Biochemist: A mostly helical surface that mixes greasy side chains with charges of both signs is awkward to bind: a partner has to cover the hydrocarbon without stranding a charge away from water. That is the problem posed by this HTH MarR-type domain-containing protein from Mycobacteriales, and the binder is a nanobody of 118 residues.

Target: MSEDHEPWQSPVHRDLVAELLRMSRRKGLLPPSVGLEKSAFAILWVLSDGRPRTLRQLTEELELEQSTVNRQVNAAIKHGYLERFEVEDSLSKLIRPTDAGREAFRRDGLLRAERLEQVFADLAPGSPEALLHELRAFNDAYERTQDRHGAGQRDSKSDQRFKRGMV

Starting nanobody: QVKLEESGGGLVQAGGSLRLSCAASGSVSRIYFMGWFRQAPGKEREFVADIFSNVDWPYYADSVKGRFTIYRDNYKNTVYLQMNSLKPEDTAVYYCNAIVVRGSQHYWGQGTQVTVSS

Predicted structure:
């Protein structure tokens, strides 16, 4: 059999998709019985910039269905990681981390970083930097081609971060 | 290896203010947390405040919350502790602490004396 004679696509493209799927199927760097659930970690990561969010804002940033994010927020509140609070003159409540949420995020982050170091120690020297470089280049290219596609419409709000003079 | 140098301690009257600085050098890219502990004479070393190296998310001991502010300048690899409304109970040697990724390894500075007089 000749793997060089794929009749319909490049082996690199198929292998890349397969690797991306391998990564996406993992529940995270940590075993499910250790650390934060993936959803709690993702919400706390968004909130780690110190800015509370409405449910709608979290939904937009996480790119999930609002009913899904609402269930995730409610679960995290039940675990004591998040709280809702009211702001005068706002129809919507804001969501922020609790002290327990910050501590959980801190502990999980150290465990995740340690796991990453174990993985990287199994690779050739310089591999973490090379991987970061290529992933960043890929994401930048993806966003450039996505922005070109959206240029004919009032684009997604995420593109406003690239405007000069914002804040 | 991470090396930590504290500065900014001294003598101050109750109600006064001081700013402590801790400059990190060496393998600074591996630092995950920086923070402050303090030790009063005859007491155990206690946590004061810390902050992530990669996000702006400080945390404070209850005894200092509202009076102390921790912040960082990653450009200078330096963490600051702004201490306001100081009380005689804040008198202690203040130690800078850094936690690096591998094994949650701690590094400590030499300490800087803070003395708050009535």

What kind of evidence do we have?

Structural biologist: All structures here are computed, and every effect on binding is a judgment drawn from a predicted interface, not a measurement. Numbering runs sequentially along each chain, with no antibody scheme.

Biochemist: The first candidate pairs Y32L in the nanobody's CDR1 with Y59R in CDR2. What do those tyrosines touch?

Structural biologist: Nothing I can assign, because the starting design has no reliable placement on the target. The pair is predicted to be harmful. The candidate has no reliable placement either, so contacts offer no explanation, and we keep the start.

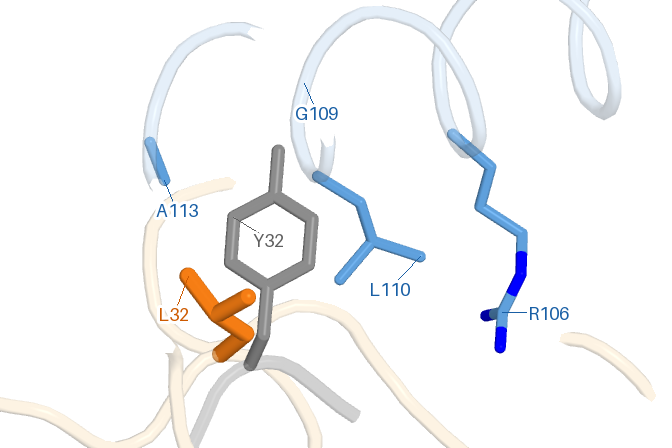
Position 32 in Y32L, near target Arg106, Gly109, Leu110 and Ala113, with the old side chain gray, the new one orange and target residues blue. In every panel, a dashed line is a polar contact in that particular model; a bond that most other predictions lack is treated as absent in the text.

Biochemist: What about F52L, in CDR2?

Structural biologist: Phe52 likewise has no dependable partners yet. The substitution is computed to be unfavorable and is dropped. Leucine is smaller and not aromatic, but with the docking still uncertain, I cannot tie that to the result.

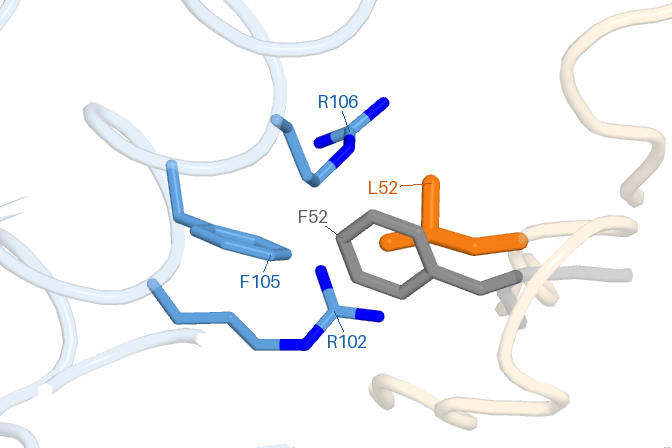
The F52L substitution beside target Arg102, Phe105 and Arg106.

Biochemist: And N54I, in the same loop?

Structural biologist: Asn54 has no contacts I can trust. Replacing it is predicted to be harmless, with no real gain, so the start remains the best design so far. The isoleucine only grazes target Gly109, probably too little to matter.

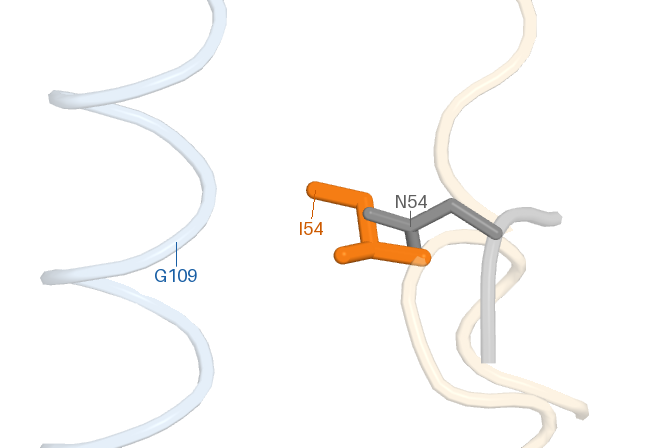
N54I near target Gly109, with the old binder laid onto the new pose.

Biochemist: Suppose Y32R in CDR1 is combined with V55T in CDR2.

Structural biologist: Neither old residue has a settled position against the target. Together the substitutions are predicted to be harmful, and we leave them behind. Both add polarity, but the complex remains uncertain and neither can be singled out.

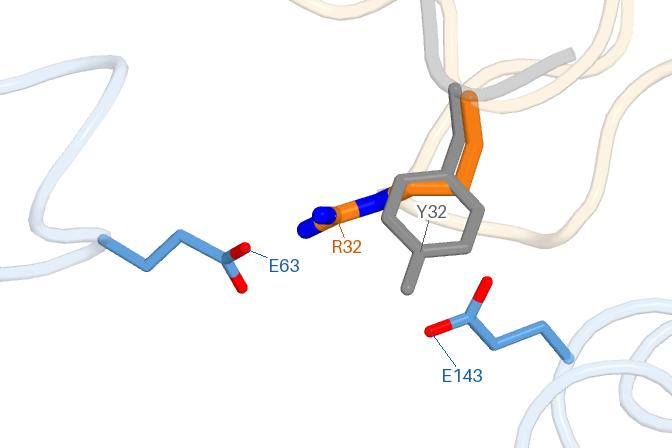
Y32R with target Glu63 and Glu143, the old binder laid onto the new pose.

Biochemist: What happens with Y59G alone?

Structural biologist: Tyr59, in CDR2, has no assignable contacts in the start. Removing its side chain is computed to be favorable, and this becomes the best design so far. The nanobody now has a credible placement, with Gly59 just brushing target Arg102. So light a touch hardly explains the gain; perhaps losing the ring, or gaining backbone freedom, lets the neighboring residues settle onto the target.

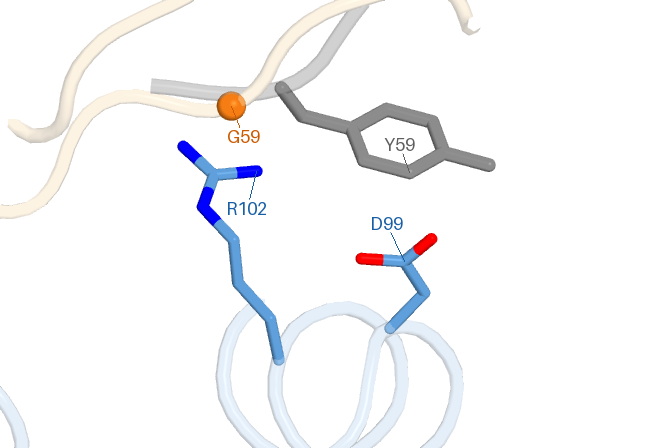
The Y59G substitution near target Asp99 and Arg102.

Biochemist: With Gly59 in place, how does W57L fare?

Structural biologist: Trp57 in CDR2 lies against target Ser48, Pro97, Arg102 and Phe105, with a backbone hydrogen bond to Arg102. Leucine there is predicted to be very harmful, so tryptophan stays. The candidate no longer docks convincingly. The broad indole probably bridges those residues in a way that a smaller, branched side chain cannot.

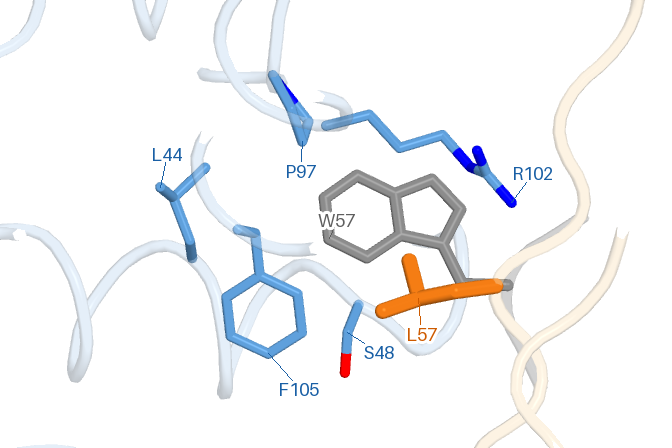
W57L among target Leu44, Ser48, Pro97, Arg102 and Phe105, with the variant laid onto the earlier design's pose.

Biochemist: Next is F52W together with I99F.

Structural biologist: Phe52 now rests on target Arg102, Phe105 and Arg106, while Ile99 in CDR3 meets target Leu110. The combination is computed to be strongly unfavorable and is discarded. No reliable placement survives. Both side chains grow, so crowding is plausible, though either substitution could be responsible.

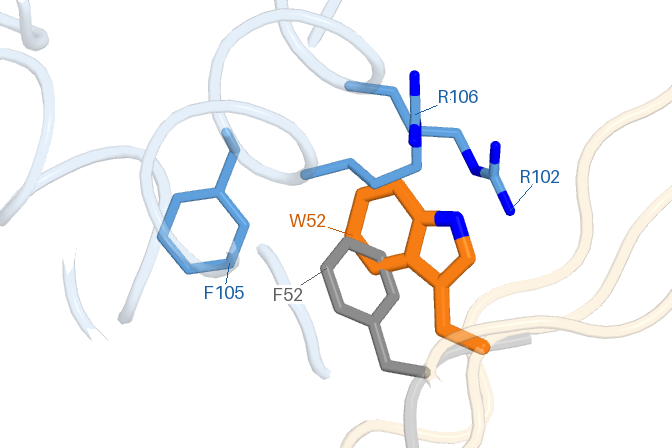
Position 52 in F52W, with target Arg102, Phe105 and Arg106.

Biochemist: What does F52L do in the Gly59 background?

Structural biologist: It replaces that same ring against Arg102, Phe105 and Arg106. This time it is predicted to be helpful, and we carry it forward. Leu52 keeps contact with the arginines but leaves Phe105. A compact aliphatic group may fit better along their hydrocarbon stems. The same substitution was unfavorable in the starting design, so its value depends on the background, probably on whether the loop is seated at all.

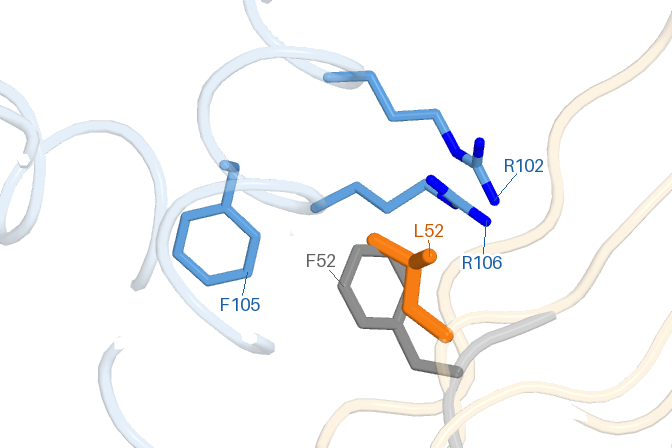
F52L against target Arg102, Phe105 and Arg106.

Biochemist: Then F33D in CDR1, along with N54I in CDR2?

Structural biologist: Phe33 leans on target Arg106 and Leu110, and Asn54 only skims target Trp45 and Phe105. The pair is computed to be favorable, and both join the best design so far. Asp33 lies against Arg106, and Ile54 against Trp45. Elsewhere, the nanobody's Tyr32 gains a hydrogen bond to the backbone of target Leu110, while its Asp50 loses a salt bridge with Arg106. An acid beside arginine and a hydrocarbon beside tryptophan both make chemical sense, but I cannot divide the credit. N54I alone was neutral, though in a different background.

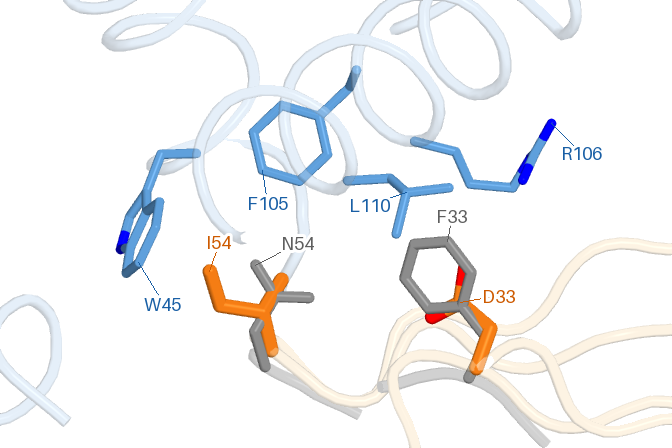
F33D and N54I with target Trp45, Phe105, Arg106 and Leu110.

Biochemist: How about D50Y with G103V?

Structural biologist: Asp50 in CDR2 holds target Arg102 through a salt bridge and a backbone hydrogen bond. Gly103 in CDR3 lightly touches target Glu114. The prediction is that this pair is very harmful, and it is not kept. The docking becomes uncertain again. Tyrosine removes a complementary charge and valine restricts a flexible loop position; either might be the cause.

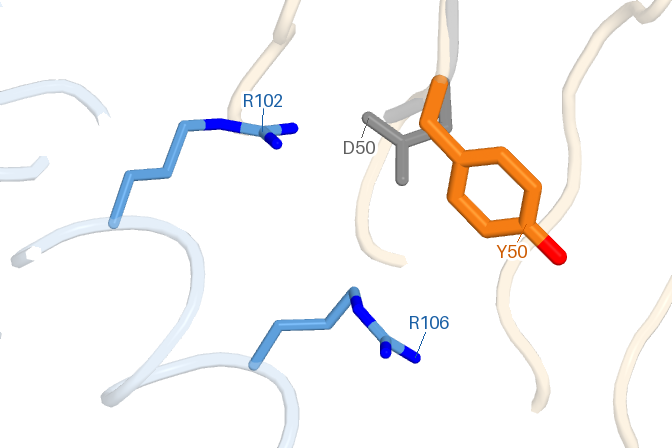
D50Y near target Arg102 and Arg106, with the variant laid onto the earlier design's pose.

Biochemist: And S53M?

Structural biologist: Ser53 sits in CDR2 without any persistent target contact. Methionine is predicted to be helpful and is carried forward. It has no persistent contact either, and Tyr32 loses its packing against target Ala113, so the contacts do not explain the gain. An effect on the loop's own shape is possible.

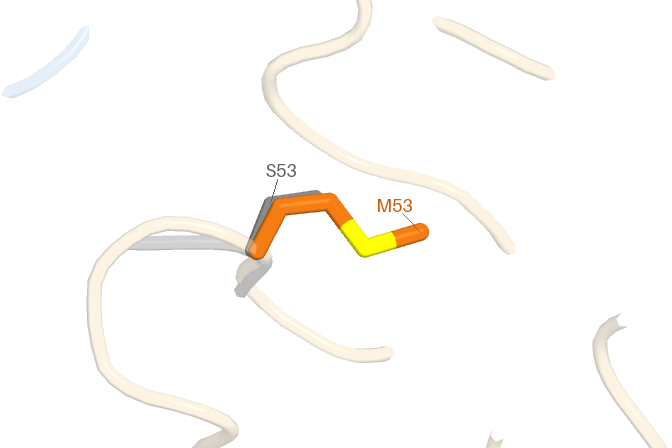
The S53M substitution, with no target residue close enough to be drawn.

Biochemist: Back in CDR1, what does Y32S do?

Structural biologist: Tyr32 lies across target Arg106, Gly109 and Leu110 and hydrogen bonds to the backbone of Arg106 and Leu110. Serine is computed to be unfavorable, so tyrosine remains. Ser32 makes only glancing contact with Leu110, although Asp33 gains packing against Arg106. Serine keeps a hydroxyl but presumably lacks the reach to use it, and it has no ring to cover the helix.

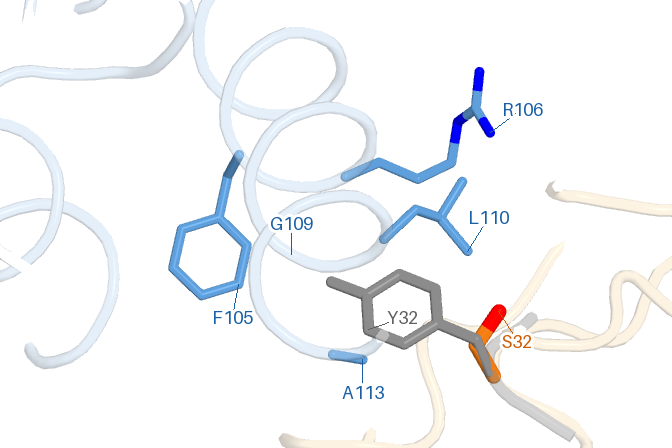
Y32S beside target Phe105, Arg106, Gly109, Leu110 and Ala113.

Biochemist: L52I merely swaps isomers. What comes of it?

Structural biologist: In the best design so far, Leu52 touches target Arg102, Phe105 and Arg106. Isoleucine is predicted to be helpful, and we adopt it. It touches the same residues, while Asp33 loses a salt bridge it had formed with Arg106. The contacts alone do not account for the improvement; branching closer to the backbone may give a snugger fit or steady the local conformation.

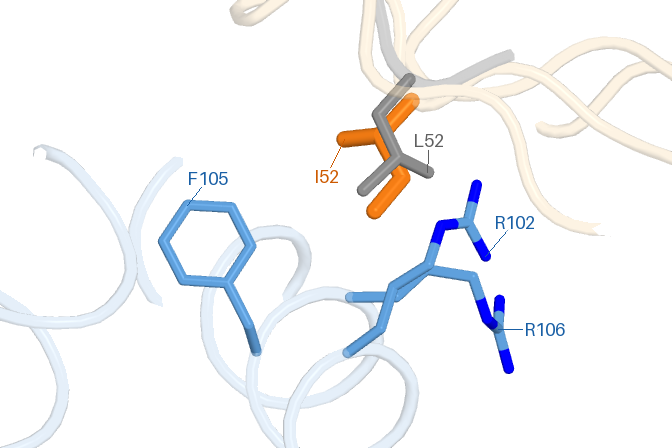
L52I against target Arg102, Phe105 and Arg106.

Biochemist: And I52F, restoring the original residue?

Structural biologist: Ile52 is nestled against Arg102, Phe105 and Arg106, as we saw. The return to phenylalanine is computed to be unfavorable, so isoleucine stays. The ring has the same partners, and Asp33 regains its salt bridge with Arg106, but Tyr32 loses its hydrogen bond to that arginine's backbone. The extra bulk may shift the fit around Arg106. Evidently, recovering that salt bridge is not enough.

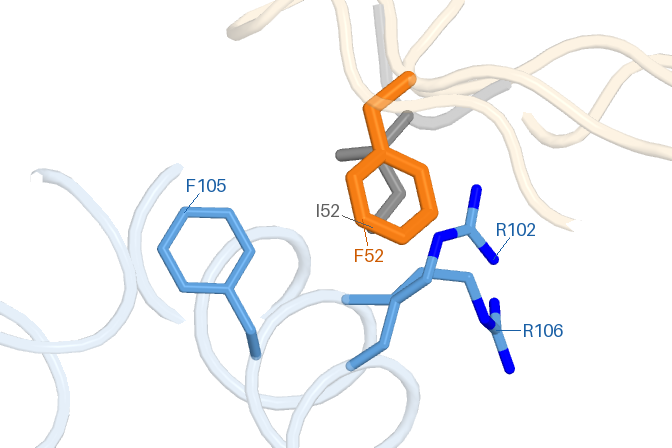
I52F with target Arg102, Phe105 and Arg106.

Biochemist: What about Y32E?

Structural biologist: Tyr32 still covers target Arg106, Gly109 and Leu110, with its hydrogen bonds to the helix backbone. Glutamate is predicted to be very harmful and is not kept. Glu32 touches Leu110 and Ala113, but the hydrogen bonds are gone. As with serine, the ring is missing, and now a carboxylate meets nonpolar residues. It probably pays to shed water there, and it cannot donate a hydrogen bond to a backbone carbonyl.

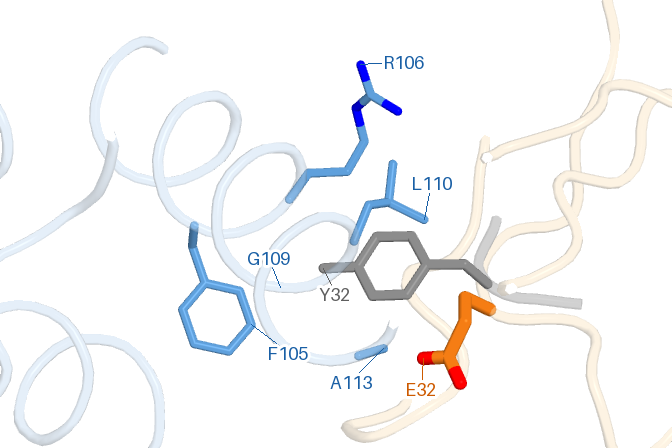
Y32E near target Phe105, Arg106, Gly109, Leu110 and Ala113.

Biochemist: Which design is best overall?

Structural biologist: The one carrying F33D, F52I, S53M, N54I and Y59G. Its predicted binding is far better than the start's, and its interface is modelled with confidence.

Final nanobody: QVKLEESGGGLVQAGGSLRLSCAASGSVSRIYDMGWFRQAPGKEREFVADIIMIVDWPGYADSVKGRFTIYRDNYKNTVYLQMNSLKPEDTAVYYCNAIVVRGSQHYWGQGTQVTVSS

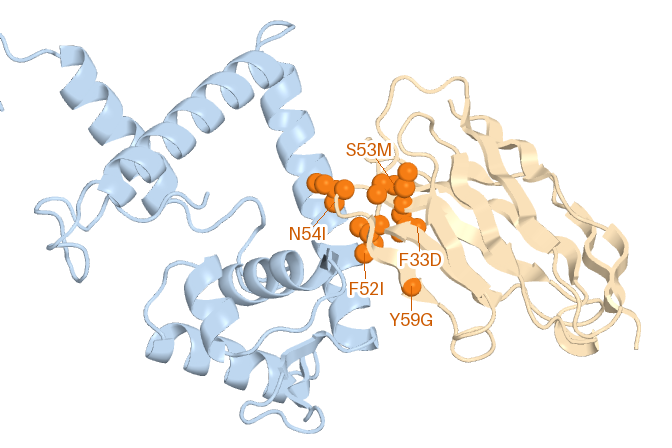
The whole final complex, with the target pale blue, the binder pale orange and side chains that differ from the start as orange spheres.

Biochemist: So what does this target want from a binder?

Structural biologist: The predictions favor a CDR2 that covers the surface around target Arg102 and Phe105. That means a broad aromatic, Trp57, which also reaches Leu44, Ser48 and Pro97, and a compact aliphatic at 52, preferably isoleucine. Ile54 and Val55 cover target Trp45, while Asp50 supplies an acid for Arg102. Glycine is favored over tyrosine at 59, and methionine over serine at 53, though neither is explained by direct contact. In CDR1, the predictions favor tyrosine at 32, offering both a ring and a hydroxyl to the helix around target Gly109.

Other modelled contacts have no isolated substitution to show their worth. In CDR3, Ile99 meets target Leu110, Val101 lies against Ala113, Glu114 and Glu117, and Gly103 and Ser104 hydrogen bond to Glu114. The nanobody's Arg30 pairs with target Glu117 and its Lys65 with target Asp99, although its Asp62 sits close to that same acid.

The predictions argue against shrinking Trp57, putting serine or glutamate at 32, or returning an aromatic to 52 once the loop is seated. They also disfavor adding bulk at 52 and 99 together, or at 50 and 103 together.